The target is a copper-binding protein from Alphaproteobacteria.

Target sequence: MRKLTPLSRRRFGQGLGASLALAGLPCPARAHDGPHEVEVRISGFTFQPDRVTIRTGDTVVWINTDLAPHTATARDGGWETGAIETGEQARLVFETPGDFDYFCAFHPHMTGSVSVRPKQSG

Starting nanobody, numbered sequentially rather than by an antibody scheme: QVQLVETGGGLVQTGGSLRLSCKASGRTLLLFIVGWFRQAPGKERDFVAKITWAVGKTTYADSVKGRFTISRDNASNMVYLLMNNLKPEDTAVYYCAAKKAGPYNDLDADNADYWGQGTQVTVSS

The predicted pose of the binder on its target:
């Protein structure tokens, strides 16, 4: 019945004022309708879909189903997932509107883009 | 494991130049942010410069902008710090540091995964 915490990592009390806090995130009438997650599957050395459109505050989840490791690395160097090993995934929250081209740093011809639109009122 | 070894330090006159080298040995992970830090006697270890792996984006402390250049050669597992127009206040032990790249490509003295042993740079009048 009662469980000990399964692992002793991921303690978040490291008050480093990381500026990615989403403090003040609006709570719509349905509190369960938070920001959207969009999946990008990595398969056959491609990003699928290779173009996604999201709104500010949404998360992109890259899921690697290849046997080779991959990355999603912004062309401007502003963000990257790091290595995503076979069967693993990585998540990034996009807070700024814009168009972000990215590539796999291991396989530079693997390309994709994330288009981030401003959040609409309503 | 990654081991970092700095070389290229020494004594130089004001206005002179030095190039520091940081060699990574052992199995190198290609996804490291690498940087240089320095520590003068009685002071904390200060950020100098960093460079990302894939894009090679560089960031410098304000005190060294325009005088220092960080670069990397992934084929040889080397990172360099070219220091021009050296001043006495640049005197310090210089450390190479590395951190695995991740979603927030940050590297500072408190979060580096690996450190070198340091190389002394002394700038005389």
């Amino acid at each position: 019945m009662r469980k000990l915490t399964p692992l002793s990592r991921r303690r978040f009390g490291q008050g480093l004022g990381a500026s990615l806090a989403l403090a003040g995130l609006p709570c719509p009438a349905r509190a369960h309708d938070g920001p959207h997650e969009v999946e990008v599957r990595i398969s056959g050395f491609t990003f699928q879909p290779d173009r996604v459109t999201i709104r500010t505050g949404d998360t992109v989840v890259w899921i690697n189903t290849d046997l080779a490791p991959h990355t999603a690395t912004a062309r401007d160097g502003g963000w990257e997932t790091g290595a995503i090993e076979t069967g693993e995934q990585a998540r990034l929250v996009f807070e700024t509107p814009g168009d972000f081209d990215y590539f796999c740093a291991f396989h530079p011809h693997m390309t994709g883009s994330v288009s981030v639109r401003p959040k609409q009122s309503g | 494991q990654v081991q970092l070894v700095e070389t290229g330090g020494g004594l130089v006159q004001t206005g002179g130049s030095l190039r520091l080298s940081c060699k990574a040995s052992g199995r190198t992970l290609l996804l490291f942010i690498v940087g240089w830090f320095r520590q003068a006697p009685g002071k904390e270890r200060d950020f100098v410069a960093k460079i990302t792996w894939a894009v090679g984006k560089t960031t410098y402390a304000d005190s060294v902008k325009g005088r220092f250049t960080i670069s990397r050669d992934n084929a040889s597992n080397m990172v360099y710090l070219l220091m021009n127009n050296l001043k006495p206040e640049d005197t310090a032990v210089y450390y190479c540091a590395a951190k695995k790249a991740g979603p927030y490509n940050d590297l500072d003295a408190d979060n580096a995964d690996y450190w070198g042993q340091g190389t002394q740079v002394t700038v005389s009048s």

Nothing here comes from the bench: the structures and all effects on binding are a model's predictions.

## Mutant 1: Ala109Lys

Ala109Lys changes a residue in the binder's CDR3 that has no stable contact with the target. By the score the mutant is superior to the starting design, and it becomes the running best. The lysine finds no lasting partner either, so the contacts do not explain the gain.

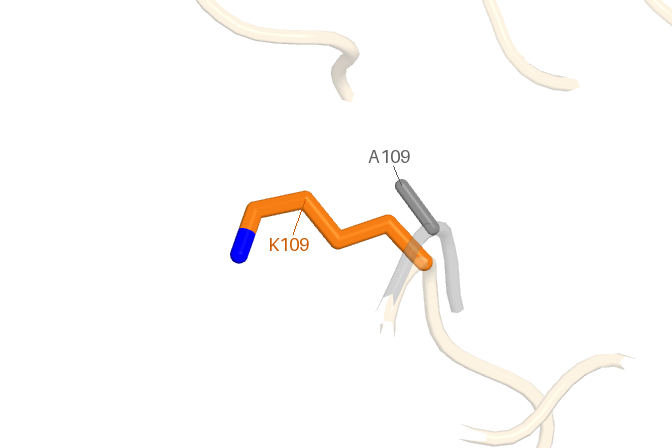
Ala109Lys, with the old side chain gray and the new one orange; target residues, blue in close-ups, are too distant to appear. Throughout, dashed lines are the polar contacts of just the one model drawn; the text counts only contacts that most of the models share.

## Mutant 2: Leu30Arg, Leu31Pro and Ala54Glu

In CDR1, Leu30Arg replaces a leucine resting on target Phe106, and Leu31Pro one lying against target Thr71, Ala83 and Phe106. Ala54Glu alters a CDR2 residue that grazes target Thr73 and Ala105. The combination scores as far inferior to the running best, and the binder can no longer be placed with confidence. Losing two hydrophobic side chains around Phe106 is a plausible cause, but no single change can be blamed.

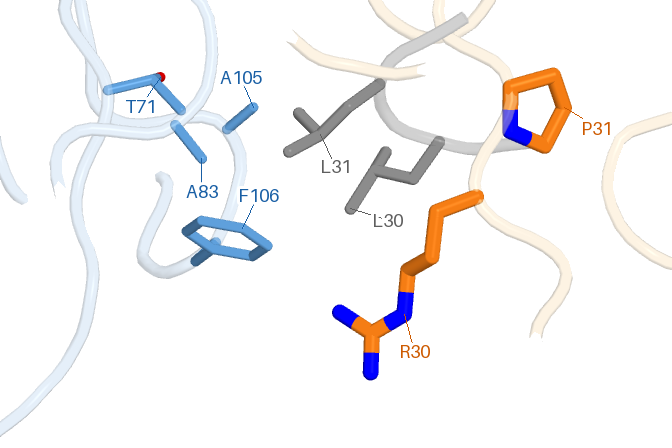
Leu30Arg and Leu31Pro, overlaid on the earlier pose, with target Thr71, Ala83, Ala105 and Phe106.

## Mutant 3: Tyr104Arg

Tyr104Arg puts a positive charge at a CDR3 position with no persistent target contact. The score is about level with the running best, and the change is not kept. Arginine gains no steady contact, while binder Lys57 stops resting on target Gly77 at little apparent cost.

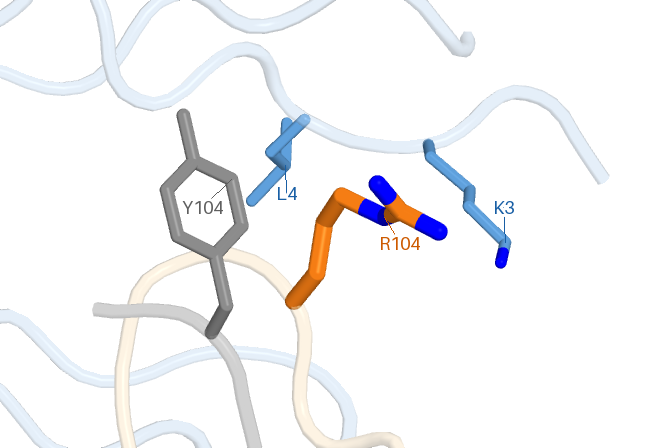
Tyr104Arg, shown with target Lys3 and Leu4.

## Mutant 4: Lys57Leu

The binder's Lys57, in CDR2, lies against target Gly77, and Lys57Leu makes it branched and nonpolar. This mutant is far inferior by the score. No reliable binding pose emerges. Since the previous mutant shed the Gly77 contact harmlessly, lysine's charge or reach may matter more than that packing.

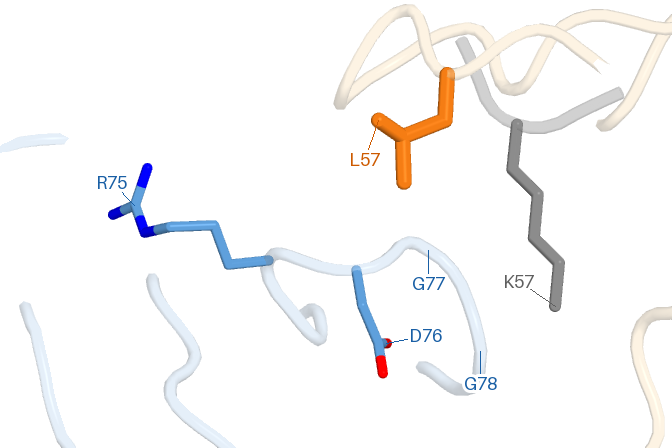
Lys57Leu beside target Arg75, Asp76, Gly77 and Gly78.

## Mutant 5: Lys57Thr

Lys57Thr trades the same lysine, next to target Gly77, for a short polar residue. The score places it far inferior to the running best. Again the model cannot settle on a pose, which suggests that polarity alone is no substitute for a long, positively charged side chain.

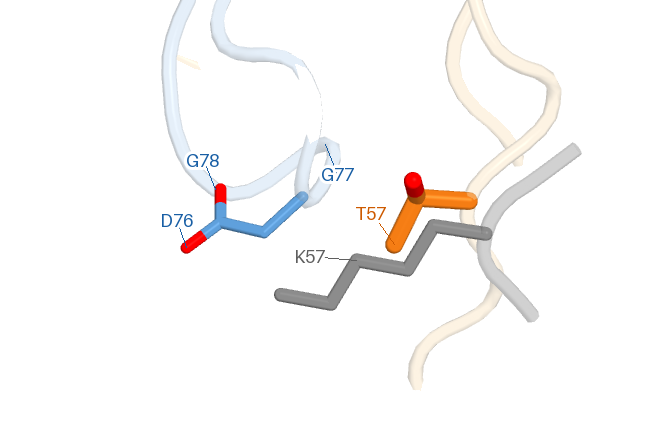
Lys57Thr with target Asp76, Gly77 and Gly78.

## Mutant 6: Thr52Val

Thr52Val swaps a hydroxyl for a methyl on a CDR2 residue that only brushes target Gly77 and Glu80. It proves superior by the score and joins Ala109Lys in the running best.

Valine touches the same two residues just as lightly, but contacts shift elsewhere. Binder Lys57 now hydrogen-bonds to the backbone of target Asp76, and binder Asn105 makes a backbone-to-backbone hydrogen bond with target Gly78. Binder Val55 and Lys57 both give up their packing against Gly77. The nonpolar replacement probably lets the nanobody seat a little differently on this target loop.

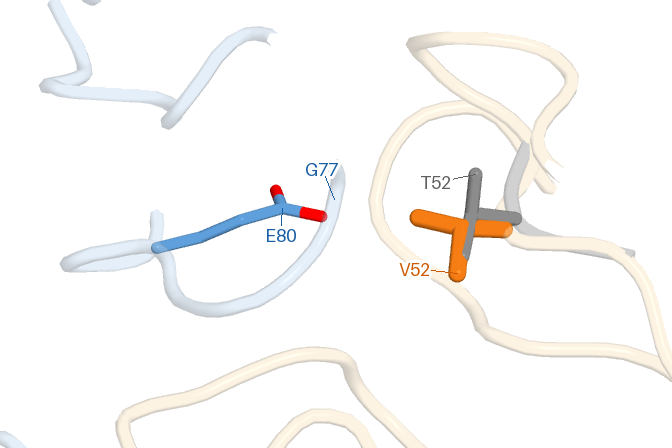
Thr52Val near target Gly77 and Glu80, with the old binder superimposed on the new pose.

## Mutant 7: Val55Asn, Gly102Ser and Pro103Ala

Val55Asn alters a CDR2 residue nestled against target Arg75 and Phe103. In CDR3, Gly102Ser replaces a glycine whose backbone hydrogen-bonds to that of target Glu80, and Pro103Ala removes a ring resting on target Leu92. Together they are far inferior by the score. The predicted placement becomes uncertain; lost nonpolar packing or an altered CDR3 conformation could be responsible, and this mutant cannot separate them.

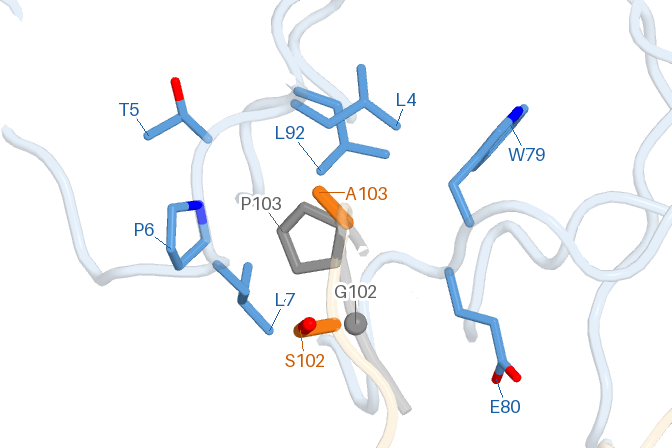
Gly102Ser and Pro103Ala, overlaid on the earlier pose, with target residues including Trp79, Glu80 and Leu92.

## Mutant 8: Gly102Thr

Gly102Thr adds a branched side chain where the binder's backbone bonds to that of target Glu80. By the score, the result is far inferior to the running best. Threonine only skims Glu80, and that hydrogen bond is gone. Binder Asn105 also loses its hydrogen bonds to target Gly77 and Gly78, along with its packing on Gly78. Glycine likely allows a close approach or a backbone geometry on which this stretch of CDR3 depends.

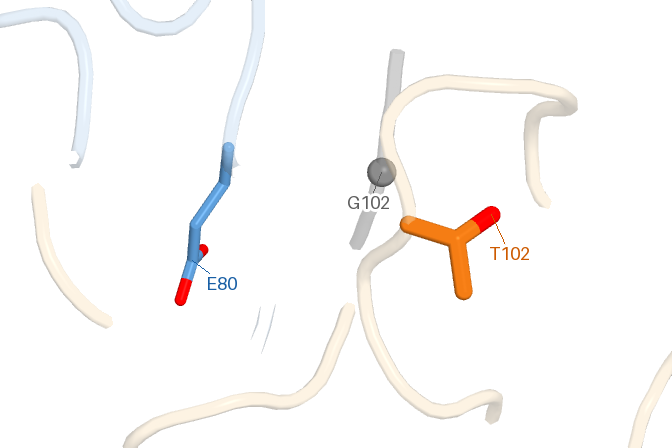
Gly102Thr next to target Glu80.

## Mutant 9: Leu31Val

Leu31Val shortens the CDR1 side chain that spans target Thr71, Ala83 and Phe106. The mutant comes out inferior by the score. Valine retains only Phe106, and binder Asn105 loses its backbone bond to target Gly78. Leucine's shape appears to fit this patch in a way that the smaller residue cannot.

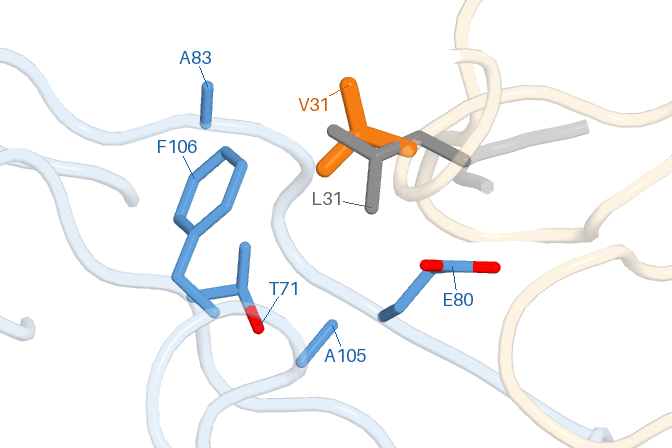
Leu31Val among target Thr71, Glu80, Ala83, Ala105 and Phe106.

## Mutant 10: Val55Trp

Val55Trp places a large indole where the binder's valine meets target Arg75 and Phe103. Its score is far inferior to that of the running best. There is no trustworthy pose to inspect, but the site may simply lack room for tryptophan.

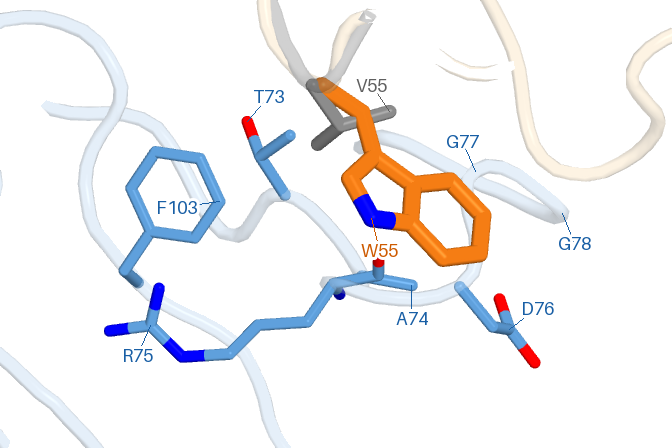
Val55Trp, overlaid on the earlier pose, with target Thr73 through Gly78 and Phe103.

## Mutant 11: Lys57Tyr

In the running best, binder Lys57 hydrogen-bonds to the backbone of target Asp76; Lys57Tyr substitutes an aromatic ring bearing a hydroxyl. The score rates this far inferior, and the docking is left unresolved. Leucine, threonine and tyrosine all lack a flexible chain ending in a positive charge, which is plausibly what suits a loop offering backbone carbonyls and an aspartate.

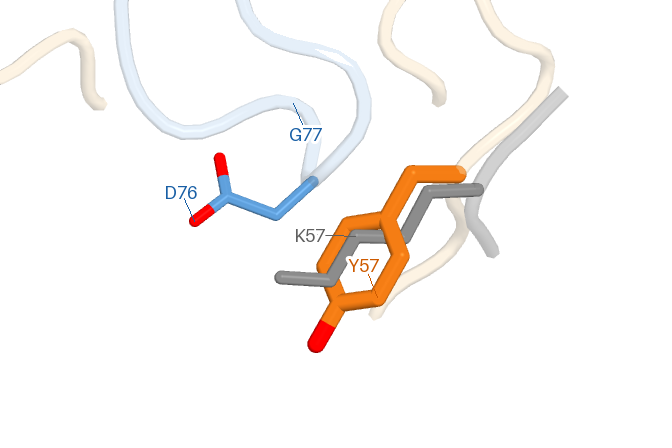
Lys57Tyr beside target Asp76 and Gly77.

## Mutant 12: Val55Asn

Val55Asn now appears alone, putting an amide at the binder's contact with target Arg75 and Phe103. It is far inferior by the score. The model finds no convincing pose, so this change could by itself account for mutant 7, although that does not clear the other two. Taken with tryptophan, it suggests that position 55 needs to be both compact and nonpolar.

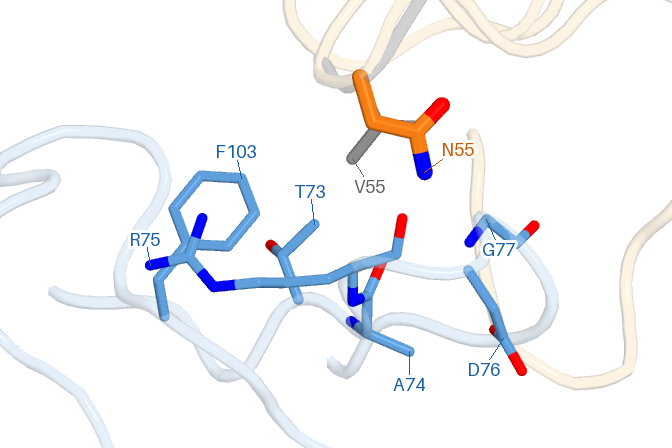
Val55Asn, overlaid on the earlier pose, with target Thr73 through Gly77 and Phe103.

## Mutant 13: Leu31Ile

Leu31Ile keeps the volume but moves the branch point of the binder side chain touching target Thr71, Ala83 and Phe106. Against the running best, it scores as far inferior. Like valine, isoleucine holds only Phe106. Binder Asn105 loses its backbone bond and packing with target Gly78, and binder Lys57 exchanges its bond to target Asp76 for packing on Gly77. Branching next to the backbone seems to fit poorly here, disturbing the other two CDRs as well.

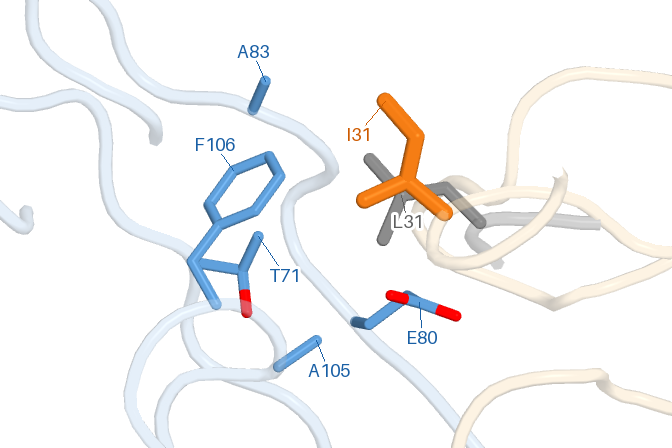
Leu31Ile with target Thr71, Glu80, Ala83, Ala105 and Phe106.

## Mutant 14: Leu31Phe

Leu31Phe presents an aromatic ring to the same target patch of Thr71, Ala83 and Phe106. This too is far inferior by the score. Phenylalanine keeps all those contacts and adds target Gly82, so lost contacts cannot explain the drop. With smaller, equal-sized and larger replacements all faring worse, the preference is probably for leucine's particular shape.

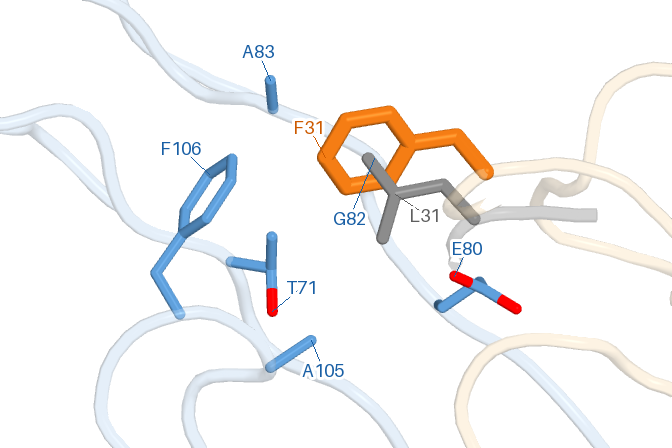
Leu31Phe with target Thr71, Glu80, Gly82, Ala83, Ala105 and Phe106.

## Mutant 15: Leu30Phe

Leu30Phe enlarges the neighboring CDR1 leucine, which in the running best leans on target Ala105 and Phe106. The score marks it as inferior. The ring has the same partners, leaving the cause unclear, though a flat, rigid side chain may sit less comfortably there.

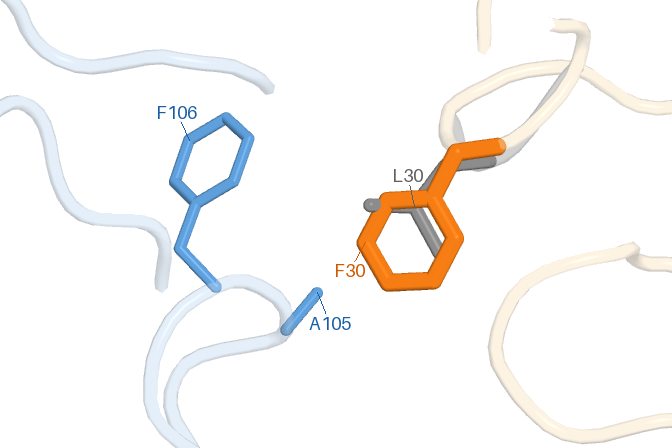
Leu30Phe against target Ala105 and Phe106.

## Mutant 16: Phe32Tyr, Lys99Arg and Tyr104Arg

Phe32Tyr in CDR1 and Lys99Arg in CDR3 affect residues without stable target contacts, while Tyr104Arg replaces one that now lightly touches target Gly78. The trio is superior by the score and becomes the running best.

Binder Tyr32 and Arg99 still have no steady partner, and Arg104 only grazes Gly78, so the contacts offer no explanation. Tyr104Arg made little difference alone, but that was before Thr52Val, and none of the three changes can take individual credit.

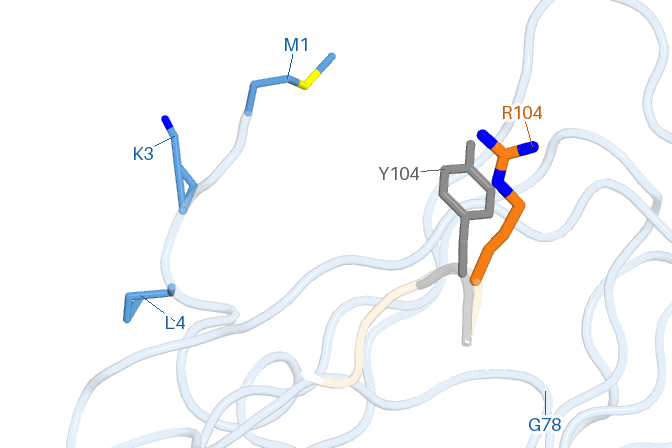
Tyr104Arg with target Met1, Lys3, Leu4 and Gly78.

## The resulting design

The best design overall is mutant 16, which carries Phe32Tyr, Thr52Val, Lys99Arg, Tyr104Arg and Ala109Lys. It is far superior to the starting nanobody by the score, and its interface is predicted with moderate confidence.

Final sequence: QVQLVETGGGLVQTGGSLRLSCKASGRTLLLYIVGWFRQAPGKERDFVAKIVWAVGKTTYADSVKGRFTISRDNASNMVYLLMNNLKPEDTAVYYCAARKAGPRNDLDKDNADYWGQGTQVTVSS

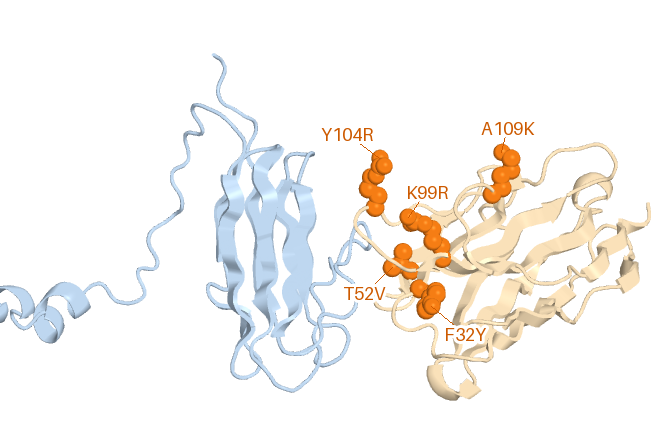
The whole final complex, with the target pale blue, the binder pale orange and the side chains that differ from the start as orange spheres.

## What this target wants from a binder

The predictions favor closely fitted aliphatic side chains on a target surface made mostly of loops. In the final model, binder Leu30 rests on target Phe106, Leu31 on target Thr71 and Ala83, and Val55 on target Arg75 and Phe103. Valine is also preferred to threonine at binder position 52, where it ends up against target Gly77.

CDR3 supplies the backbone pairing: Gly102 bonds to target Glu80, and Asn105 bonds to target Gly77 and Gly78 while also lying against target Trp79. Binder Ala101 and Pro103 add packing on target Glu80 and Leu92, respectively. Of these four binder residues, only the glycine is probed on its own.

Lysine is favored at binder position 57 over every replacement tried, even though it is not among the final model's contacts. The changes kept at positions 32, 99, 104 and 109 lie outside the main contacts and together add positive charge, but why they help is unresolved.

The predictions argue against aromatic bulk at binder positions 30, 31 and 55, branching next to the backbone at 31 and 102, a polar amide at 55, and uncharged replacements at 57.